Designing a nanobody against a sigma-70 family factor

The target was a sigma-70 family RNA polymerase sigma factor from the Terrabacteria group, possibly a single domain of it. Sigma factors direct bacterial RNA polymerase to promoters.

Target sequence: MEDTELVERTKQGDVNAYAELVARYQEVAFRVAYQIAGLEADAEEAAQEAFIKAYYALGRFRPGAPWRPWLLRIVANEARNRRSASARRTGLALRAAEARASGDTALSPEVLVQARAQRAELLDAIHQLAEPDQLALTYRYFLDLSEEEMAAALDCARGTVKSRLSRALGRLREVMGVVQHG

Starting nanobody (VHH) sequence: DVQLVESGGGLVNPGGSLRLSCAASGRFIIFSSMGWFRQAPGKEREFVVAINWIGRTYDAVSLEGRFTISRDNAKNTVYLQINSLRPEDTAVYYCASLNSSRPSFKDEDNRKLYWGQGTLVTVSS

Folding the sequences together gives this model.
Amino acid sequence: MEDTELVERTKQGDVNAYAELVARYQEVAFRVAYQIAGLEADAEEAAQEAFIKAYYALGRFRPGAPWRPWLLRIVANEARNRRSASARRTGLALRAAEARASGDTALSPEVLVQARAQRAELLDAIHQLAEPDQLALTYRYFLDLSEEEMAAALDCARGTVKSRLSRALGRLREVMGVVQHG
Amino acid sequence: DVQLVESGGGLVNPGGSLRLSCAASGRFIIFSSMGWFRQAPGKEREFVVAINWIGRTYDAVSLEGRFTISRDNAKNTVYLQINSLRPEDTAVYYCASLNSSRPSFKDEDNRKLYWGQGTLVTVSS
Repeated sequence: MEDTELVERTKQGDVNAYAELVARYQEVAFRVAYQIAGLEADAEEAAQEAFIKAYYALGRFRPGAPWRPWLLRIVANEARNRRSASARRTGLALRAAEARASGDTALSPEVLVQARAQRAELLDAIHQLAEPDQLALTYRYFLDLSEEEMAAALDCARGTVKSRLSRALGRLREVMGVVQHG
Repeated sequence: DVQLVESGGGLVNPGGSLRLSCAASGRFIIFSSMGWFRQAPGKEREFVVAINWIGRTYDAVSLEGRFTISRDNAKNTVYLQINSLRPEDTAVYYCASLNSSRPSFKDEDNRKLYWGQGTLVTVSS
């Protein structure tokens, strides 16, 4: 069943239609939230809150509009909110957690493993970029969003997507060229 | 505020099966982690099974897969299917809702849990 039909059935009170949207997009939502928030617990809570907010905002969602980029925009906003609160409180706790998990690649986002990147160096380089560059690369190359979908998810004009990708790629190359100095 | 009402308990013969229900109100279960606990006479309340908000299930290893959780989103209800019942399964069974997406129901987090009143399952010896 297409997303458009599931959204319309959900607006009419069909909770099973919304459960299908959750099942379809929960992994993608978690992976985007994890890339922004950096901690599994924060990412799970951000993804869950995003689905709740999307459910209650569905009355304002335009029929026929693409669901996935709209959801991802909400996910990113929730993950940013939690990252900001967490970073102010948990700098010491984060360092302790990383020490206990040394050598464990399970902390890497799963979506990046399936798409193209198998190396910790590429993932580390992406994580050094400013968040808009990270999201642009993730959306285009790991989630295969169209330019129209990316414009909606990034909240920018469709004509801007190509220039943002070009700049993000350029910055990625620069980080990878100098990343070994320290 | 979440309210949870369990039903389906009763007296059953060893080797039999039973399905418990937990009807939730005040919040859609698709936005919660839901779980089943039990408390045998003279024992502490113990975790049985859970289903998180995305539908993944977790069970206590010691129960050897005899306990299965499922949900019906339209009825806002979770179920506990108990198979191959044994006298040691005699307990009051409690439904719980966790106010976060995490499946962990550790005791230190109990103040964030919503509990039902429980339903008694008795397995004759």

The site lay on helices, where the target offered nonpolar and aromatic side chains (Val15, Tyr18, Ala19, Val22, Phe51, Ile52, Tyr55) beside a polar, acidic stretch (Glu44, Glu45, Gln48). Residues are numbered sequentially along each chain, without an antibody numbering scheme.

The starting binder met the nonpolar surface with Phe28 and Phe31 of CDR1 and Trp53 of CDR2, while Ser101 of CDR3 lay against the target's Glu44 and Gln48. Each round altered the best design so far, called the incumbent, and was compared with it. All structures and binding outcomes were computed, and none was measured.

Round 1. With glutamate in place of Ile30, leucine in place of Ser32 and tyrosine in place of Ile54, predicted affinity fell sharply. In CDR1, Ile30 had grazed the target's Val15, Tyr18 and Ala19, and Ser32 its Gln48; in CDR2, Ile54 had rested against its Gln26. The variant could not be placed reliably. A charge beside nonpolar surface may have been costly, but no substitution could be blamed individually.

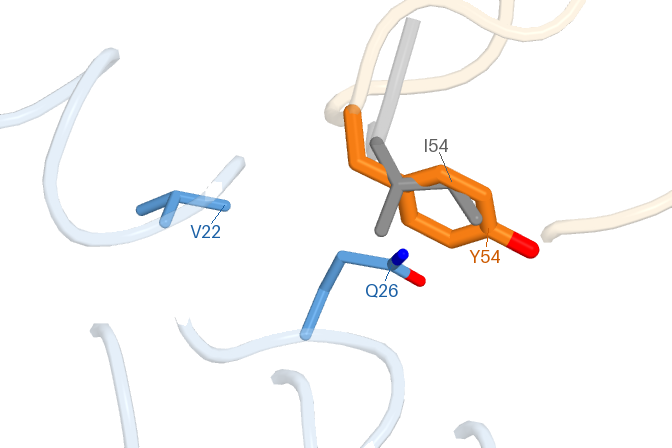
Tyrosine in place of Ile54 near the target's Val22 and Gln26, with the variant laid onto the earlier pose (old side chain gray, new one orange, target residues blue). In every panel, a dashed line is a polar contact in that particular model; some don't hold up in repeat predictions, and the text doesn't count them.

Round 2. Against the incumbent, phenylalanine in place of Ile30 likely lost on binding by a wide margin. Isoleucine had only brushed the target's Val15, Tyr18 and Ala19, and the variant had no dependable pose. The ring was nonpolar like that patch, so the difficulty may have been its fit within this version of the loop.

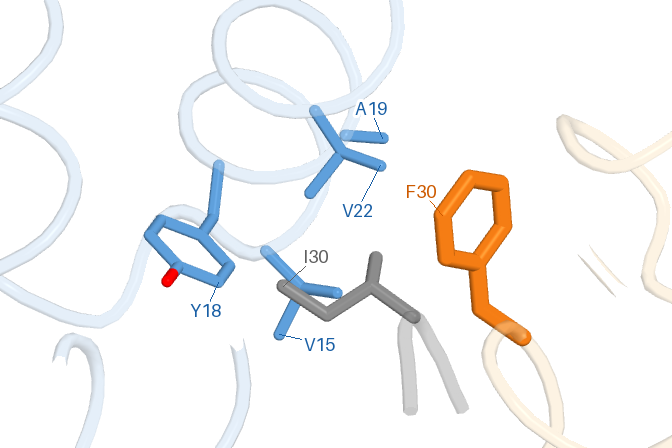
Phenylalanine in place of Ile30, with the target's Val15, Tyr18, Ala19 and Val22.

Round 3. Once glutamate was put in place of Leu98, the binder was expected to grip more loosely than the incumbent. This CDR3 leucine had made no lasting contact with the target, and the variant's position was uncertain. The contacts did not explain the loss.

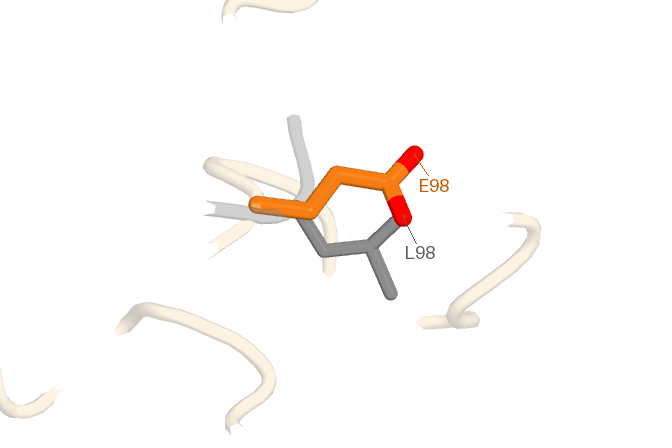
Glutamate in place of Leu98, with no target residue close enough to draw.

Round 4. Tyrosine in place of Ile30 produced looser predicted binding than the incumbent's. No trustworthy pose emerged to show what replaced isoleucine's light touch on the target's Val15, Tyr18 and Ala19. As with phenylalanine, the loop as it then stood may have accommodated a ring poorly.

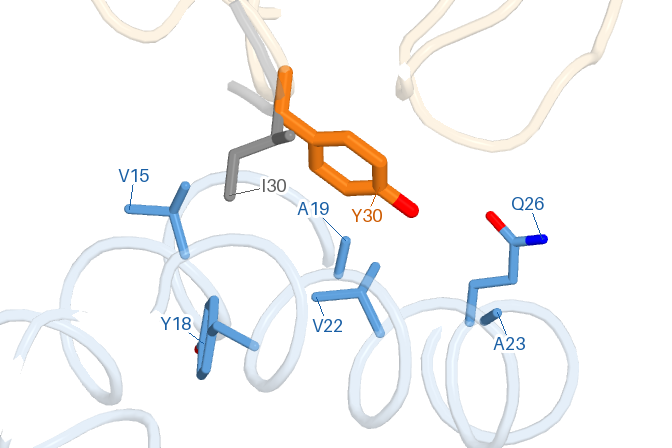
Tyrosine in place of Ile30, with the target's Val15, Tyr18, Ala19, Val22, Ala23 and Gln26.

Round 5. The variant with asparagine in place of Ser32 was modelled as binding more loosely. Serine had just reached the target's Gln48. An amide could in principle hydrogen-bond to glutamine, but the pose was too uncertain to show this. Perhaps the position suited a small side chain.

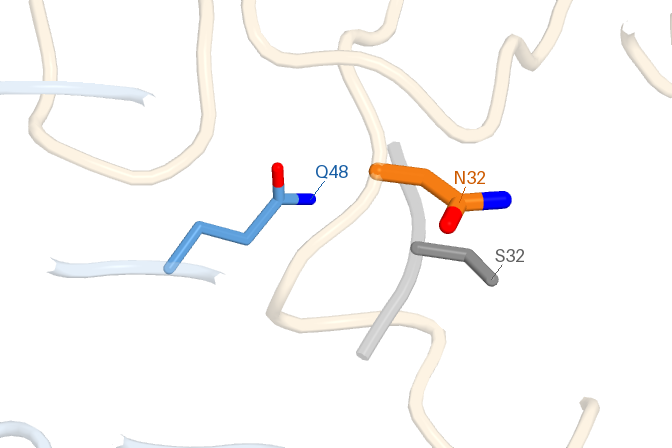
Asparagine in place of Ser32, with the target's Gln48.

Round 6. With histidine in place of Arg27, methionine in place of Phe31 and leucine in place of Ser101, predicted affinity went down. Arg27, in CDR1, had skimmed the target's Gln48 and Ile52. Phe31 had lain against its Tyr18, Ile52 and Tyr55, and both Phe31 and Ser101 had hydrogen-bonded through their backbones to its Gln48. The variant had no reliable pose, and the effects could not be separated.

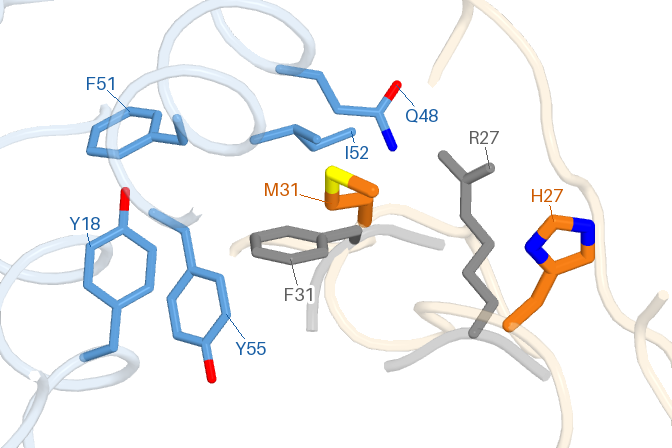
Methionine in place of Phe31 and histidine in place of Arg27, laid onto the earlier pose, with the target's Tyr18, Gln48, Phe51, Ile52 and Tyr55.

Round 7. Against the incumbent, leucine in place of Phe28 likely won on binding by a wide margin. Both side chains nestled against the target's Val15 and Tyr55, so a change of partners did not account for the gain. The smaller, more flexible leucine may have fitted that surface more easily while keeping it covered. This variant became the incumbent.

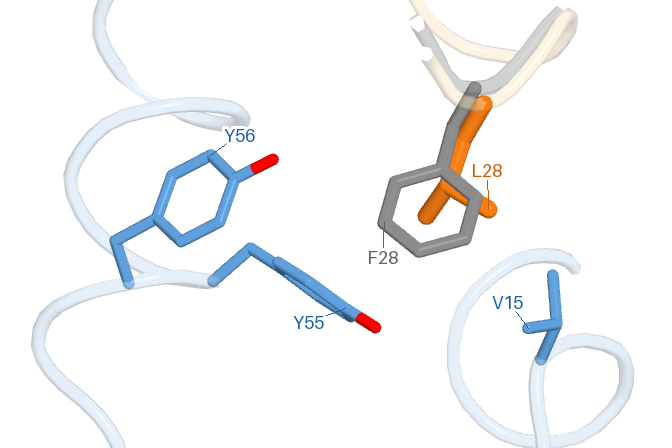
Leucine in place of Phe28, with the target's Val15, Tyr55 and Tyr56.

Round 8. Once phenylalanine was put in place of Ile30, now alongside Leu28, the binder was expected to grip much more loosely. Isoleucine had leaned on the target's Val15, and the ring extended that contact to Ala19 and Val22. Wider coverage therefore did not ensure a better result. Crowding beside the binder's Phe31 was one possible reason, though the contacts did not establish it.

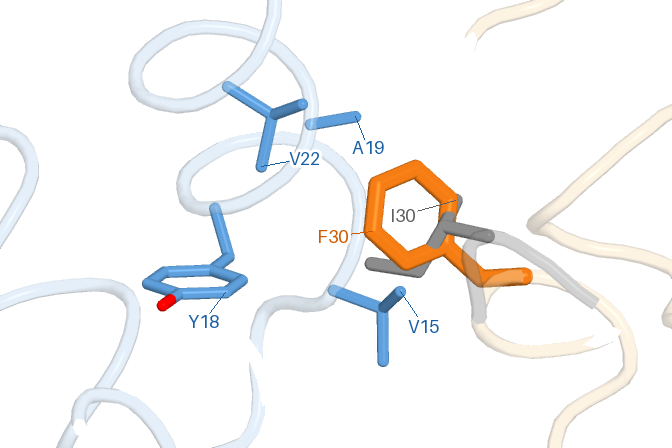
Phenylalanine in place of Ile30, with the target's Val15, Tyr18, Ala19 and Val22.

Round 9. Leucine in place of Arg27 produced looser computed binding. Arginine's faint contact with the target's Gln48 and Ile52 disappeared, as did the backbone hydrogen bond from the binder's Ser101 to Gln48. A long, polar side chain may have suited this edge of the interface better than a short, oily one.

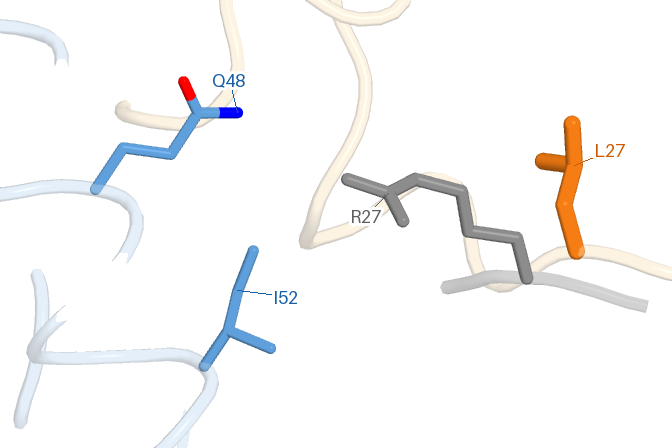
Leucine in place of Arg27, with the target's Gln48 and Ile52.

Round 10. The variant with tyrosine in place of Arg102 was predicted to bind about as before. This CDR3 arginine had only grazed the target's Ala41, and tyrosine found no lasting partner, suggesting that the side chain mattered little in this pose. The binder's Ser101 again lost its backbone bond to the target's Gln48, so that loss alone probably did not explain round 9. The incumbent stayed.

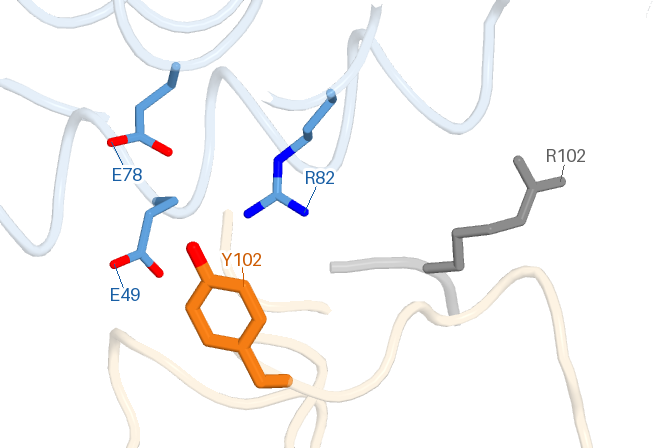
Tyrosine in place of Arg102, with the old binder laid onto the new pose and the target's Glu49, Glu78 and Arg82 shown.

Round 11. With leucine in place of Phe31, glutamate in place of Leu98 and glycine in place of Ser101, predicted affinity went up. The pose shifted. Leu31 kept the backbone bond to the target's Gln48 and the contact with Ile52, but exchanged Tyr18 and Tyr55 for Val22 and Phe51. Gly101 gave up serine's contacts with the target's Glu44 and Gln48 and bonded to Glu45 through its own backbone. Glu98 made no steady contact.

Elsewhere, the binder's Arg27 gained the target's Tyr55, Leu28 gained Tyr18, and Ile30 gained Ala19. Smaller side chains may have let the loops settle differently, but no single substitution could be credited. All three were carried forward, including the glutamate that had fared worse alone.

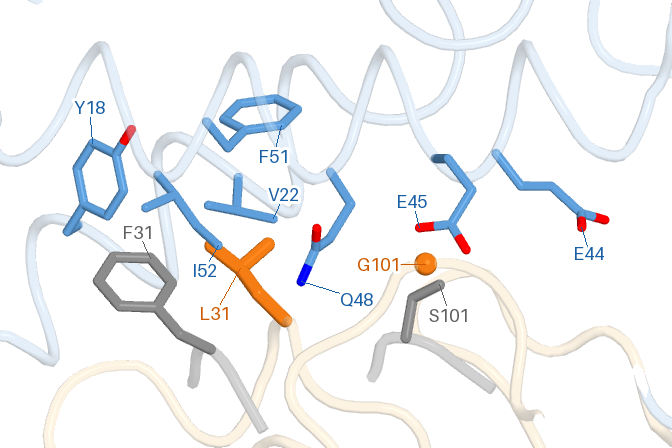
Leucine in place of Phe31 and glycine in place of Ser101, with the target's Tyr18, Val22, Glu44, Glu45, Gln48, Phe51 and Ile52.

Round 12. Against this incumbent, phenylalanine in place of Ile30 likely won on binding. Isoleucine now lay on the target's Ala19 and Val22, and the ring covered those along with Val15 and Tyr18. The same substitution had lost heavily in rounds 2 and 8, when the binder's Phe31 occupied Tyr18. The smaller Leu31 and the shifted pose plausibly made room for a ring. This variant became the incumbent.

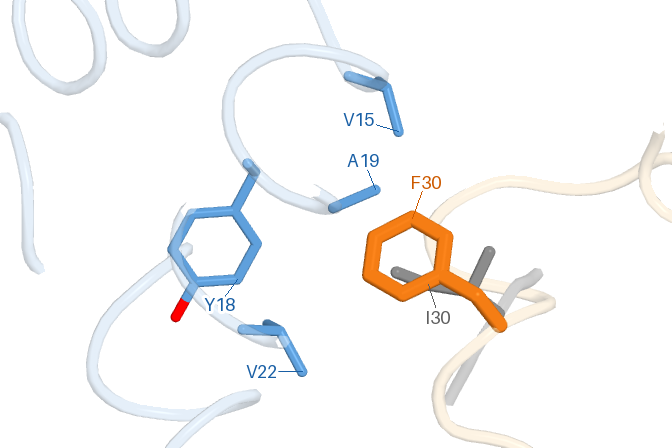
Phenylalanine in place of Ile30, with the target's Val15, Tyr18, Ala19 and Val22.

Round 13. Once tyrosine was put in place of the binder's Phe30, glycine in place of Leu31 and glutamate in place of Arg111, the expected grip was far looser. No dependable pose remained. Tyrosine added a hydroxyl to a ring on nonpolar surface, and glycine removed the side chain that had met the target's Val22 and Phe51. Arg111, in CDR3, had formed a salt bridge with the target's Glu45 while sitting near its Arg82, so charge reversal could have traded one repulsion for another. Any of these might have contributed.

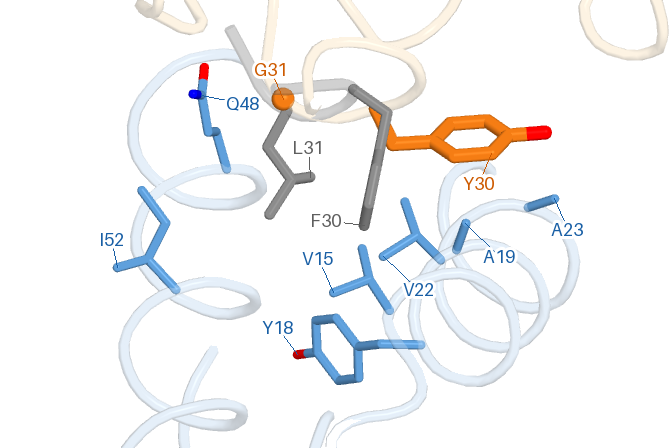
Tyrosine in place of the binder's Phe30 and glycine in place of Leu31, with the target's Val15, Tyr18, Ala19, Val22, Ala23, Gln48 and Ile52.

Round 14. Aspartate in place of Ile54 produced much looser predicted binding. Isoleucine had rested against the target's Gln26 and Phe30. Aspartate lost those contacts and put a negative charge near the target's Glu44, while the binder's Arg102 lost its backbone bond to Glu45. Lost nonpolar contact and charge repulsion probably both mattered.

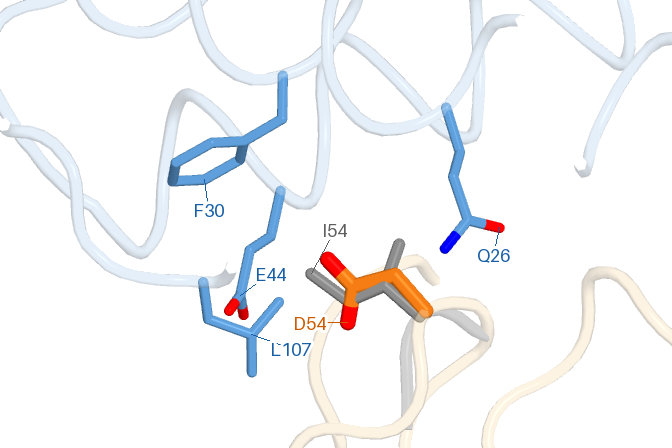
Aspartate in place of Ile54, with the target's Gln26, Phe30, Glu44 and Leu107.

Round 15. The variant with arginine in place of Leu28, serine in place of Asn52 and serine in place of Thr57 was modelled as binding far more loosely. Leucine had sat against the target's Tyr18, Tyr55 and Tyr56, whereas arginine only brushed Val15, Tyr55 and Tyr56. In CDR2, Ser52 lost asparagine's slight contact with the target's Glu44, and Ser57 gained a backbone-to-backbone bond with its Arg100.

The pose shifted. The binder's Phe30 left the target's Ala19 and Val22 for Tyr55, Leu31 left Val22 for Tyr18, and Trp53 gained a hydrogen bond to Glu44. The new bonds apparently did not offset the disturbed nonpolar contacts, though no substitution was isolated.

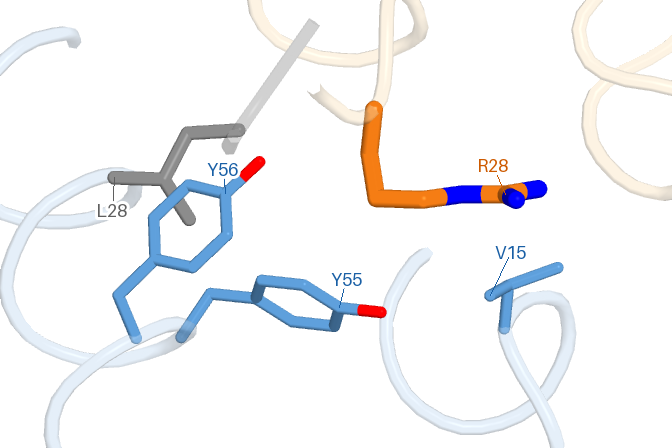
Arginine in place of Leu28, with the old binder laid onto the new pose and the target's Val15, Tyr55 and Tyr56 shown.

Round 16. With valine in place of Leu31, aspartate in place of Asn52 and leucine in place of Pro103, predicted affinity dropped steeply. The shorter valine kept the backbone bond to the target's Gln48 but met Ile52 instead of Val22 and Phe51. Asp52 brought a like charge close to the target's Glu44, and CDR3 position 103 made no steady contact before or after.

In the shifted pose, the binder's Arg102 gained a salt bridge with the target's Glu45. However, Trp53 and Tyr58 lost their hydrogen bonds to the target's Glu44, and Asn99 lost its bond to Gln48. Repulsion and shorter reach were both plausible causes.

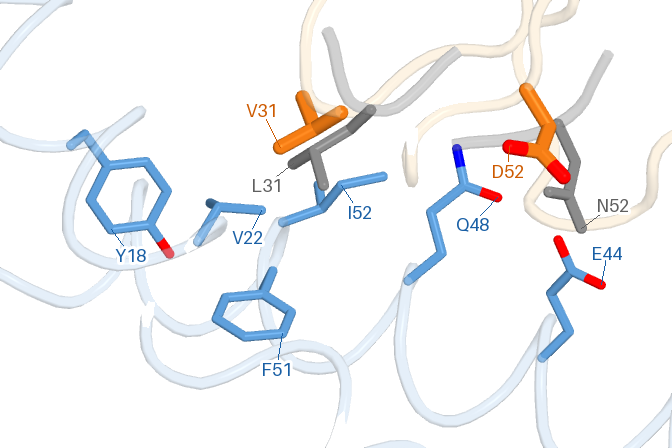
Valine in place of Leu31 and aspartate in place of Asn52, with the target's Tyr18, Val22, Glu44, Gln48, Phe51 and Ile52.

The best design overall came from round 12 and carried Leu28, Phe30, Leu31, Glu98 and Gly101. Its interface was modelled with confidence, and its predicted binding was far better than the starting design's.

Final sequence: DVQLVESGGGLVNPGGSLRLSCAASGRLIFLSSMGWFRQAPGKEREFVVAINWIGRTYDAVSLEGRFTISRDNAKNTVYLQINSLRPEDTAVYYCASENSGRPSFKDEDNRKLYWGQGTLVTVSS

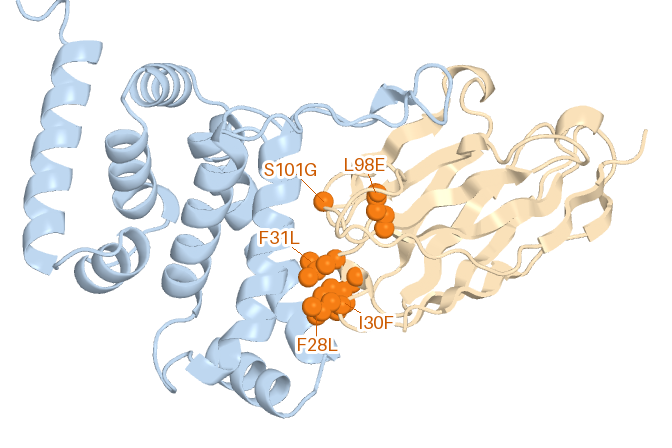
The whole final complex, with the target pale blue, the binder pale orange and side chains that differ from the start as orange spheres.

The predictions favored a closely fitted nonpolar CDR1. The binder's Leu28 covered the target's Tyr18, Tyr55 and Tyr56, with Arg27 also against Tyr55, and Leu31 met Val22 and Phe51. Phenylalanine at binder position 30 spanned the target's Val15, Tyr18, Ala19 and Val22, but helped only after round 11. In CDR2, the large Trp53, never varied, lay across the target's Val22, Gln26, Ala47, Gln48 and Phe51, while the nonpolar Ile54 covered its Gln26 and Phe30.

On the acidic side, the favored model used positive charges and hydrogen bonds, mostly untested individually. The binder's Arg56, Arg102 and Arg111 formed salt bridges with the target's Glu40, Glu44 and Glu45, respectively. Its Tyr58 bonded to Glu44, its Asn99 and Leu31 backbone to Gln48, and its Gly101 and Arg102 backbones to Glu45.

The predictions argued against acidic side chains near the target's Glu44, most clearly at binder position 54, and against aromatic rings at both binder positions 30 and 31 together. Less directly, they also disfavored a charge at position 28 and anything shorter than leucine at position 31.